A nanobody against a YdhG-like domain

The nanobody covers a surface of loops, strands and part of a helix on a YdhG-like domain-containing protein from Actinomycetota. All structures and binding effects here are computed, not measured.

Target: MARDEVDAYLAAVPEPQRGTLMIVRARILDVLHDPEDSLTGRQPEECITYGIPTVKVEGRSIAGYAAYTRHCSYFPMSGAVLGKLEAELVGYITSRGTLRFAVDAPLSAELVRQLVRARQQDVLARGR

Starting nanobody: EVQLVESGGGLVQAGGSLRLSCVASGITIEESLIAWYRQPPGNERDWVATINLNGTYYADSVKGRFTVSRDNAKNTLYLQMNSLEPEDTATYYCWDFDYLIWGQGTLVTVSS

The two are predicted to dock like this:
Amino acid sequence: MARDEVDAYLAAVPEPQRGTLMIVRARILDVLHDPEDSLTGRQPEECITYGIPTVKVEGRSIAGYAAYTRHCSYFPMSGAVLGKLEAELVGYITSRGTLRFAVDAPLSAELVRQLVRARQQDVLARGR
Amino acid sequence: EVQLVESGGGLVQAGGSLRLSCVASGITIEESLIAWYRQPPGNERDWVATINLNGTYYADSVKGRFTVSRDNAKNTLYLQMNSLEPEDTATYYCWDFDYLIWGQGTLVTVSS
């Protein structure tokens, strides 16, 4: 099913990106399962969307991630998220739609919490 | 500055084929998430296909008929469209997820 496709994606990713992305995946889900951090209380679902692993809540994309040859990417799923975290993102390569990180240096649990919470707030504010 | 330029659209009869190109500048396509989308007349833009490190991905409506590929040396993304149907009529776009940039689009018209 949809989670099996995410597992298949990760199985095809070379190390060290695979291990790094598995940590980031778990951290995204931890935020969405934590009652303090899940702003909707709804269960997250994993799927492949637009060719990348994506975590959704009630059909809306909350976060995506992907491996590349020389980096990994976190996709906040909104152009409004990264600008709210400029201080926290010092030292990372960012653009409007993505946050890049080293193939062997997963995003910290606290940064993932901030990213996932900011996207959830964005979804609630816009109704999408 | 990031730019995406699509080409290769045109008029084709049902059952025919076209190959679209998307030339990128200001980014390296193998380091970004870039996908093909299409916008049928009067409709929203729909995702069509993505190629990444692990393989190719397609919308159900085009599986088996469309093939996405890339030429990293030319920084170009391709969409080979076979067995075209009138329902494939749309403006075709590249979208870059990293910079949130659309190309200008290329029109594909499939006549019956």
């Amino acid at each position: 099913m949809a989670r099996d496709e995410v597992d298949a994606y990760l199985a095809a990713v070379p190390e060290p990106q695979r291990g790094t992305l598995m940590i980031v995946r778990a951290r995204i889900l931890d935020v969405l399962h934590d009652p303090e951090d899940s702003l909707t209380g709804r269960q997250p679902e994993e799927c492949i969307t637009y060719g990348i692993p994506t975590v959704k809540v009630e059909g809306r994309s909350i976060a995506g991630y992907a491996a590349y040859t020389r980096h990994c990417s976190y996709f906040p799923m909104s152009g409004a998220v990264l600008g709210k975290l400029e201080a926290e993102l010092v030292g990372y390569i960012t653009s409007r739609g993505t946050l890049r990180f080293a193939v062997d240096a997963p995003l910290s649990a606290e940064l993932v919490r901030q990213l996932v919470r900011a996207r959830q707030q964005d979804v609630l504010a816009r109704g999408r | 500055e990031v730019q995406l330029v699509e080409s290769g659209g045109g008029l084709v009869q049902a059952g025919g084929s076209l190959r679209l190109s998307c030339v990128a500048s200001g980014i390296t396509i193998e380091e970004s998430l870039i996908a093909w989308y299409r916008q049928p007349p009067g409709n929203e833009r729909d995702w069509v296909a993505t190629i990444n490190l692990n393989g190719t991905y397609y919308a159900d409506s085009v599986k088996g008929r469309f093939t996405v590929s890339r030429d990293n040396a030319k920084n170009t993304l391709y969409l080979q469209m076979n067995s075209l149907e009138p329902e494939d009529t749309a403006t075709y776009y590249c979208w870059d997820f990293d910079y949130l940039i659309w190309g200008q689009g290329t029109l594909v018209t499939v006549s019956s």

Numbering is sequential along each chain, not by an antibody scheme. Mutated residues are the binder's, and those they touch are the target's. Each variant is compared with the baseline, the best design so far.

Could valine in place of Leu33, which packs against target Ile52 and Phe75 and hydrogen-bonds to Tyr68 through its backbone, boost binding? No, predicted binding falls sharply. No reliable pose emerges, perhaps because valine is too short to fill this hydrophobic spot.

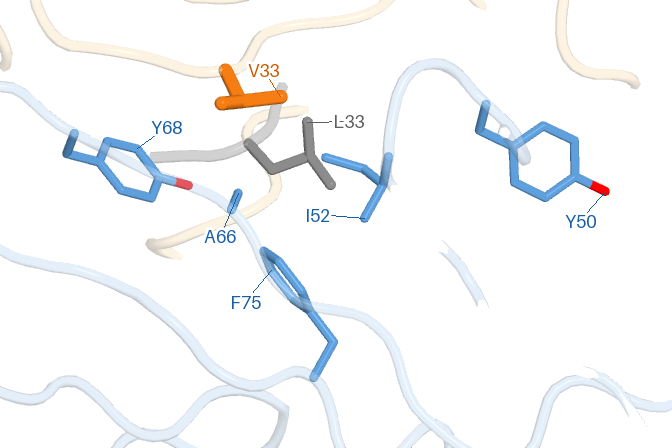
Valine in place of Leu33 near target Ile52, Tyr68 and Phe75, with the old side chain gray, the new one orange and target residues blue. These views use one predicted model apiece and draw its polar contacts as dashes; the text goes by what most predictions agree on, which may be fewer bonds.

Is tyrosine in place of Phe97, which lies against target Tyr50 and Phe75, bad news for binding? Yes, the prediction is worse. The ring keeps both partners, so contacts do not explain the loss; the added hydroxyl may be costly to bury.

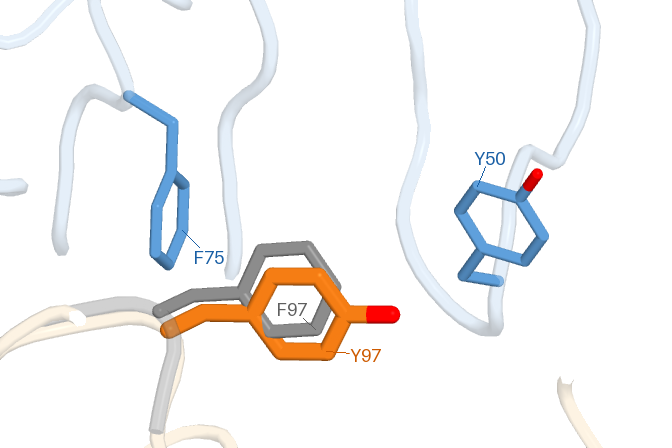
Tyrosine in place of Phe97, beside target Tyr50 and Phe75.

Is binding preserved, improved or reduced with isoleucine in place of Thr50, which touches target Tyr50 and Gly51 and hydrogen-bonds to the Tyr50 backbone? Reduced, the model predicts. Isoleucine touches only Tyr50, and binder Tyr57 loses target Ile48. Threonine's hydroxyl probably helps seat this region.

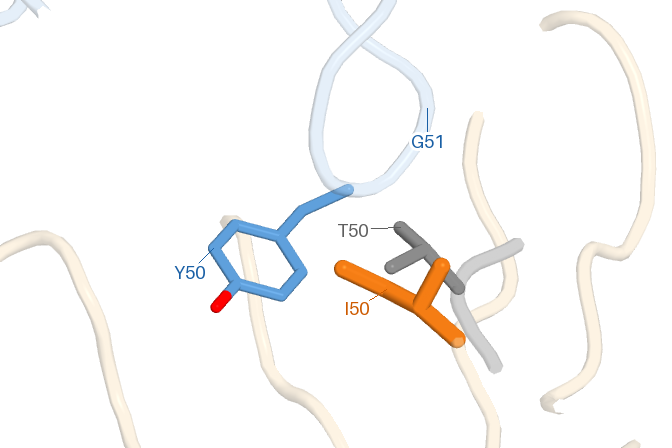
Isoleucine in place of Thr50, beside target Tyr50 and Gly51.

What comes of lysine in place of Glu31, with valines in place of Leu53 and Tyr99? Glu31 makes backbone hydrogen bonds to target His71 and Arg100, Leu53 touches Pro14, Ala67 and Tyr68, and Tyr99 touches Ser95. Predicted binding drops steeply, with no dependable pose. Lysine may repel target Arg100, but the three effects cannot be separated.

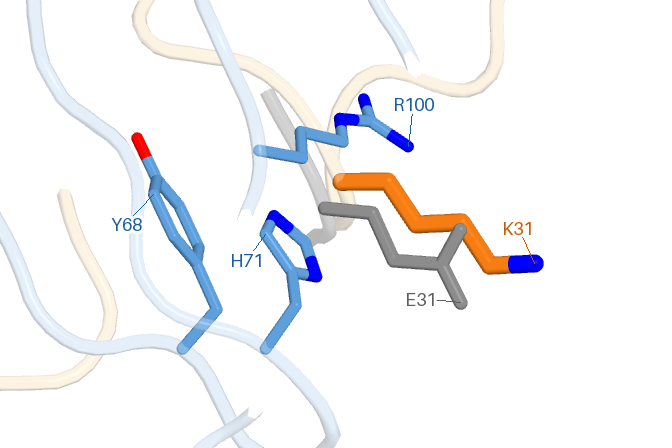
Lysine in place of Glu31, near target Tyr68, His71 and Arg100.

Could isoleucine in place of Thr28, asparagine in place of Ser32 and phenylalanine in place of Tyr57 boost binding? Thr28 has no lasting contact, Ser32 grazes target Tyr68 and Arg100, and Tyr57 rests on Ile48 and Gly51. Yes, predicted binding improves, and all three enter the baseline. Ile28 still makes no lasting contact, and Phe57 keeps the same partners. Asn32 gains a hydrogen bond to target Arg100, a plausible but untested cause.

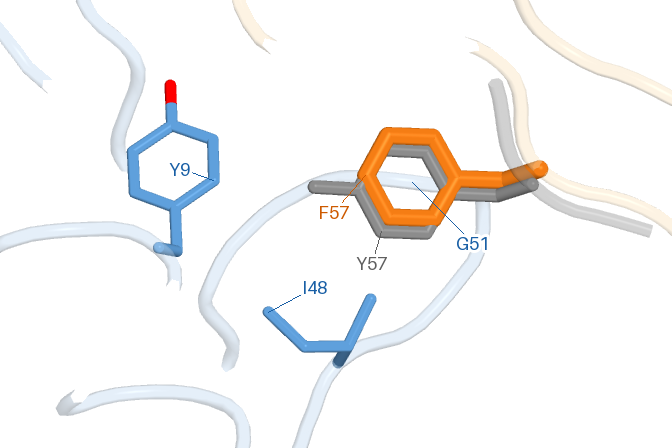
Phenylalanine in place of Tyr57, near target Tyr9, Ile48 and Gly51.

Is it bad news to put valine in place of Asn32, alanine in place of Leu33 and isoleucine in place of Phe57? The originals meet target Arg100, the Ile52 and Phe75 pair, and Ile48 and Gly51, respectively. Yes, predicted binding is far weaker. Val32 loses the hydrogen bond, Ala33 touches only Tyr68, and Ile57 only Gly51. Binder Glu31 also loses contacts, so the damage is probably shared.

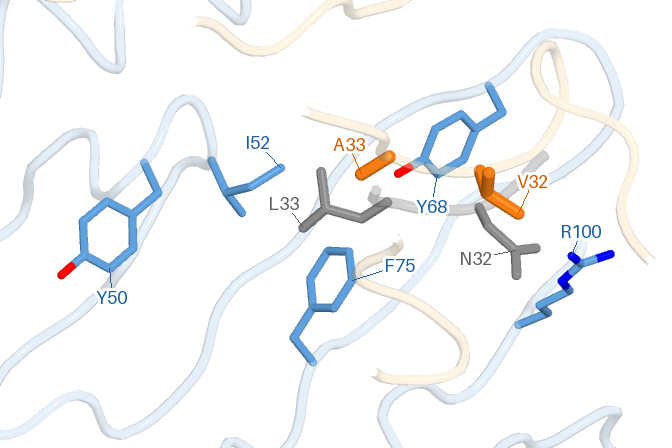
Alanine in place of Leu33 and valine in place of Asn32, near target Ile52, Phe75 and Arg100.

How does binding fare with phenylalanine in place of Leu33, tyrosine in place of Leu53 and leucine in place of Asn54? The leucines cover target Ile52 and Phe75, and Pro14, Ala67 and Tyr68; Asn54 touches Tyr9 and hydrogen-bonds to its backbone. Predicted binding is preserved, and the baseline stands. Both rings retain that packing, Phe33 adds target Tyr50, and Leu54 touches Tyr9, Ala12 and Val13. Losses may offset these gains: hydrogen bonds to Tyr9 and Tyr68 go, binder Phe57 leaves Ile48, and Phe97 leaves Phe75.

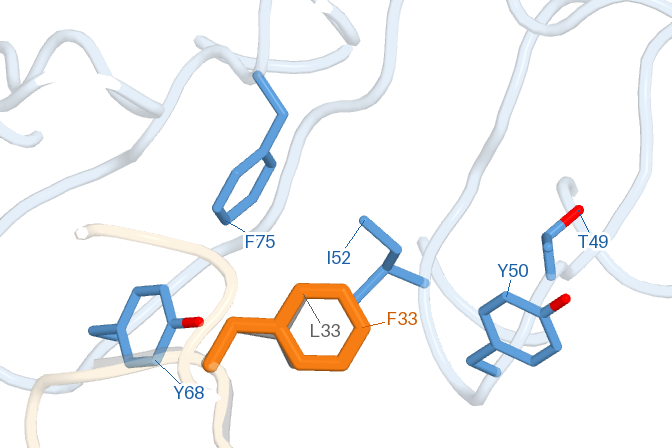
Phenylalanine in place of Leu33, near target Tyr50, Ile52 and Phe75.

What is the outcome of glutamine in place of Phe97, the ring against target Tyr50 and Phe75? A predicted reduction in binding. Glutamine touches only Phe75, and its polar amide probably suits these aromatic neighbours poorly.

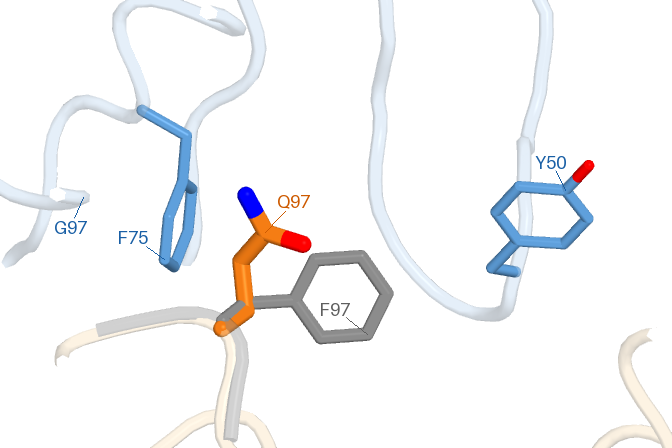
Glutamine in place of Phe97, near target Tyr50 and Phe75.

Could threonine in place of Asn52, phenylalanine in place of Asn54 and glutamine in place of Phe97 boost binding? The asparagines hydrogen-bond to the target backbone at Gly51 and Tyr9, and Phe97 meets Tyr50 and Phe75. No, binding is predicted to weaken. Thr52 only brushes Gly51, Phe54 turns to Val13, Pro14 and Ala67, and Gln97 again loses Tyr50. Gln97 is unfavourable alone, so the other two are hard to judge.

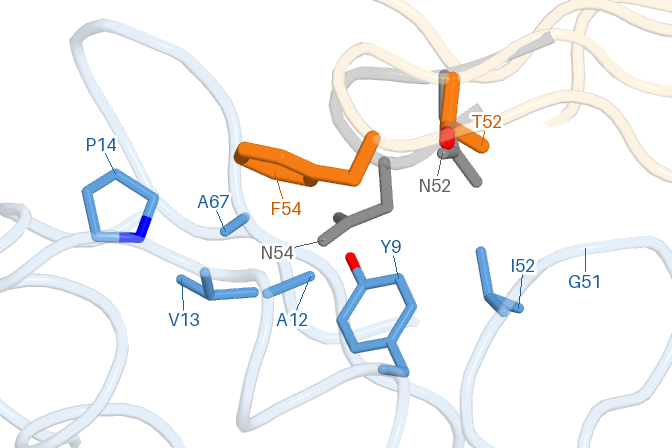
Phenylalanine in place of Asn54 and threonine in place of Asn52, near target Val13, Pro14, Gly51 and Ala67.

Is methionine in place of Tyr99, which rests on target Ser95, bad news? Neither good nor bad: predicted binding stays level, and the baseline is kept. Methionine only skims Ser95 and Arg96, suggesting that the ring contributes little.

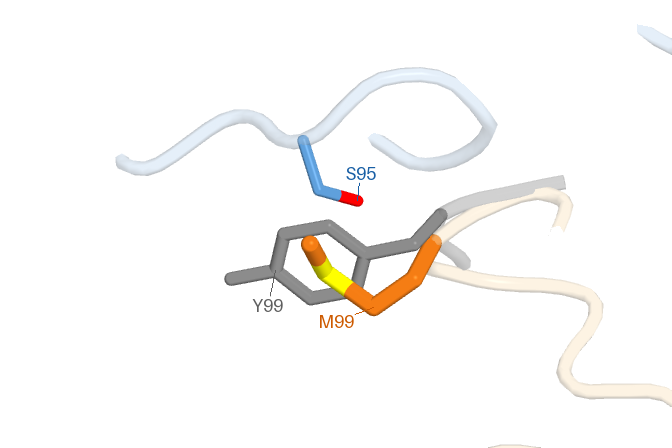
Methionine in place of Tyr99, beside target Ser95.

Is binding preserved, improved or reduced with arginine in place of Leu33, the neighbour of target Ile52 and Phe75? Greatly reduced, by prediction. No convincing pose remains, probably because a long, charged side chain fits badly among hydrophobic ones.

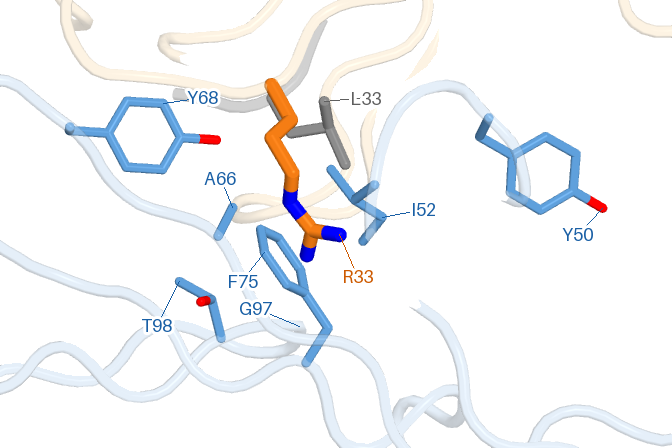
Arginine in place of Leu33, laid onto the baseline's pose near target Ile52, Tyr68 and Phe75.

What follows from phenylalanines in place of Glu30 and Leu53, with lysine in place of Asp98? Glu30 grazes target Tyr68, and Leu53 covers Pro14, Ala67 and Tyr68. Asp98 makes backbone hydrogen bonds with Ser95 and Gly97, touches Thr98 and forms a salt bridge with Arg100. Predicted binding falls heavily, leaving no trustworthy pose. Charge reversal beside target Arg100 is a likely contributor, though not isolated.

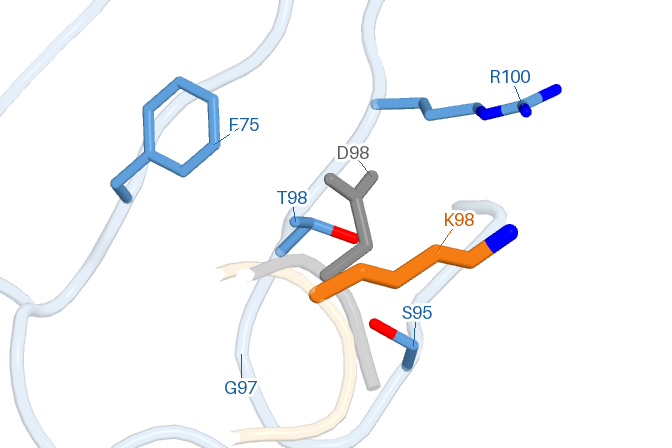
Lysine in place of Asp98, near target Ser95, Gly97, Thr98 and Arg100.

Could glycine in place of Leu53, leucine in place of Phe97 and glutamate in place of Asp98 boost binding? The originals meet target Pro14, Ala67 and Tyr68; Tyr50 and Phe75; and the loop around Gly97 plus Arg100. No, predicted binding is much weaker, and the pose is uncertain. The charge survives, so lost packing or glutamate's extra length may be responsible.

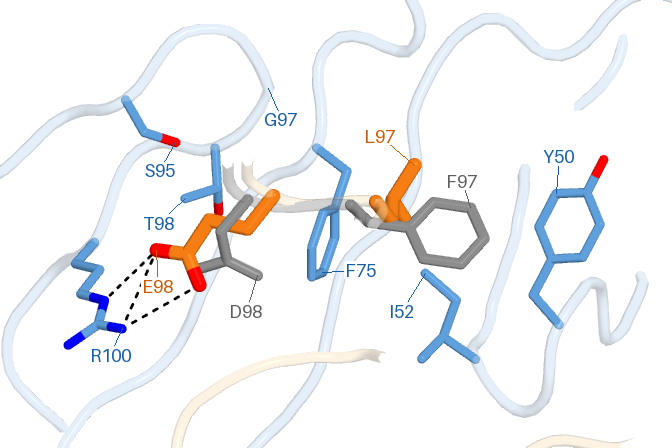
Glutamate in place of Asp98 and leucine in place of Phe97, near target Tyr50, Phe75 and Arg100.

Is it bad news to put valine in place of Ile34, glutamine in place of Tyr99 and methionine in place of Leu100? Ile34 has no stable contact, Tyr99 touches target Ser95, and Leu100 touches Arg96 and Gly97. No, the prediction is good news, and all three join the baseline. Val34 still lacks stable contact, and Gln99 brushes Ser95 and Arg96. Met100 adds target Gly79, and binder Asn54 touches Ala12. Methionine's reach may help, but no variant isolates it.

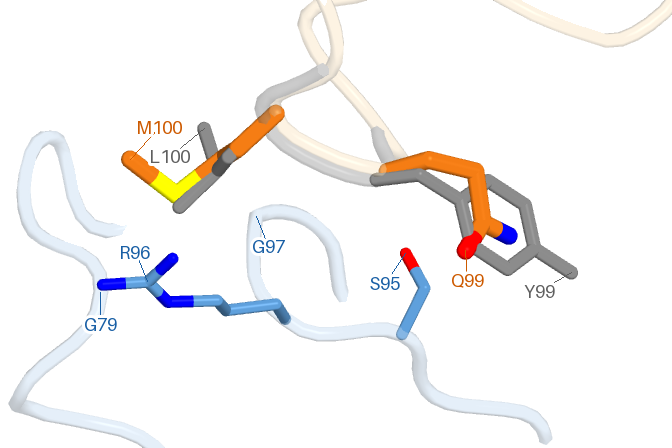
Methionine in place of Leu100 and glutamine in place of Tyr99, near target Gly79, Ser95, Arg96 and Gly97.

How does binding fare with aspartate in place of Asn54, isoleucine in place of Phe57 and asparagine in place of Phe97? The originals touch target Tyr9 and Ala12, Ile48 and Gly51, and Tyr50 and Phe75. Predicted binding is severely reduced, without a settled pose. Losing both rings and placing a charge by a nonpolar patch could each contribute.

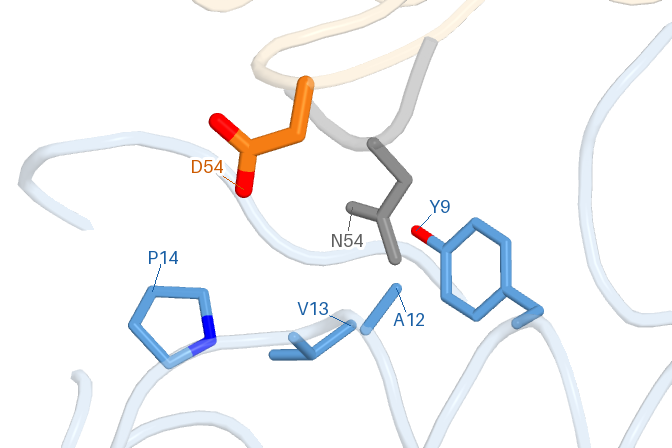
Aspartate in place of Asn54, laid onto the baseline's pose near target Tyr9, Ala12 and Val13.

What comes of glutamine in place of Glu31, phenylalanine in place of Asn32 and leucine in place of Phe57? Glu31 touches target His71 and forms a salt bridge with Arg100, Asn32 hydrogen-bonds to that arginine, and Phe57 covers Ile48 and Gly51. Predicted binding drops greatly, and no clear pose appears. The arginine may miss these polar partners, though the lost ring could also matter.

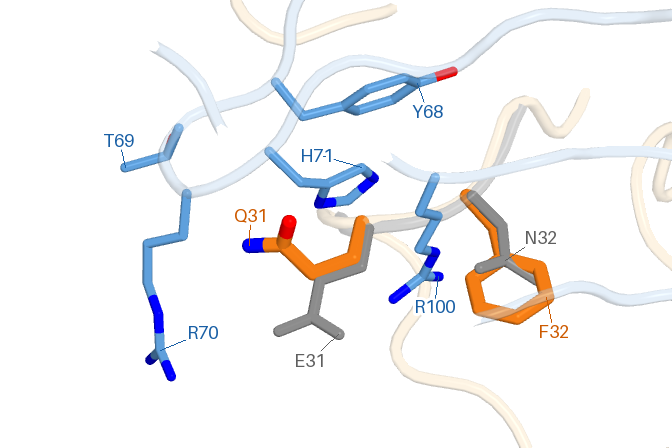
Glutamine in place of Glu31 and phenylalanine in place of Asn32, laid onto the baseline's pose near target His71 and Arg100.

Could lysine in place of Phe57, threonine in place of Phe97 and valine in place of Asp98 boost binding? The rings meet target Ile48, Gly51, Tyr50 and Phe75, while Asp98 lies along Ser95, Gly97 and Thr98. No, predicted binding is far poorer, with no credible pose. Removing two rings and an acid together probably costs too much.

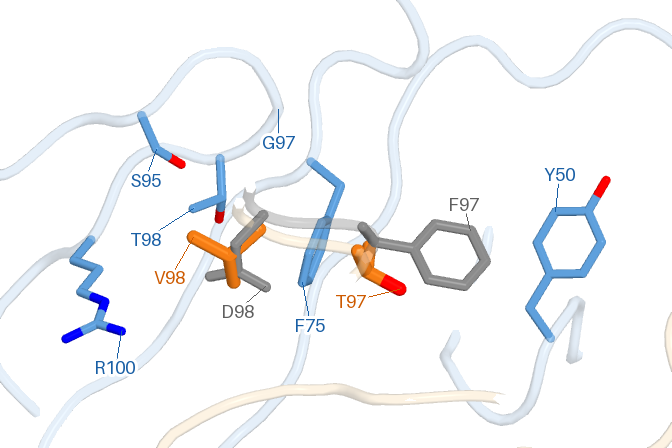
Valine in place of Asp98 and threonine in place of Phe97, laid onto the baseline's pose near target Tyr50, Phe75 and Arg100.

Is valine in place of Asn54, which touches target Tyr9 and Ala12 and hydrogen-bonds to the Tyr9 backbone, bad news? No, predicted binding improves, and valine is carried forward. It gives up the hydrogen bond but packs against Tyr9, Ala12 and Val13, suggesting that a compact hydrophobic group suits this patch.

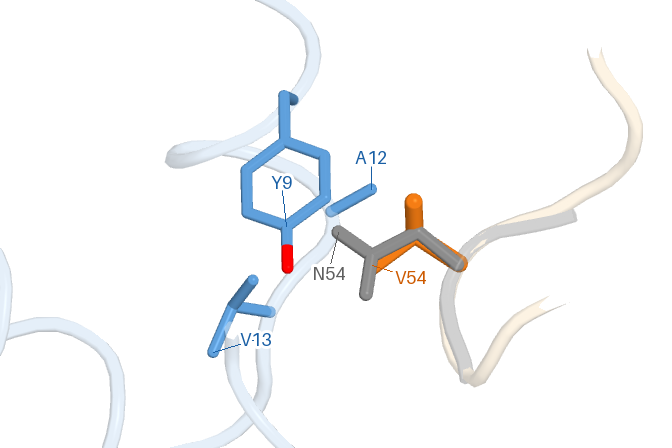
Valine in place of Asn54, beside target Tyr9, Ala12 and Val13.

That variant is the best overall, with a confidently modelled interface and far better predicted binding than the start. It carries Ile28, Asn32, Val34, Val54, Phe57, Gln99 and Met100.

Final nanobody: EVQLVESGGGLVQAGGSLRLSCVASGIIIEENLVAWYRQPPGNERDWVATINLVGTFYADSVKGRFTVSRDNAKNTLYLQMNSLEPEDTATYYCWDFDQMIWGQGTLVTVSS

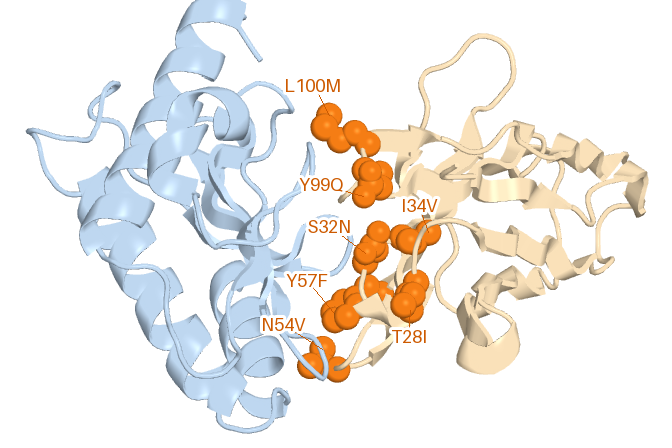
The final complex, target pale blue and binder pale orange, with side chains that differ from the start as orange spheres.

The predictions favor hydrophobic packing edged by polar contacts. Single mutations support binder Leu33 against target Ile52 and Phe75, Phe97 against Tyr50 and Phe75, Thr50 bonded to the Tyr50 backbone, and Val54 against Tyr9, Ala12 and Val13. Binder position 99 appears tolerant.

Combined mutations suggest, less firmly, keeping Glu31, Asn32 and Asp98 around target Arg100, Asn52 bonded to Gly51, a bulky hydrophobe at 53, an aromatic ring at 57 and methionine at 100. The predictions argue against small or charged residues at binder position 33, polar groups at 97, losing the hydroxyl at 50 and, tentatively, positive charge near target Arg100.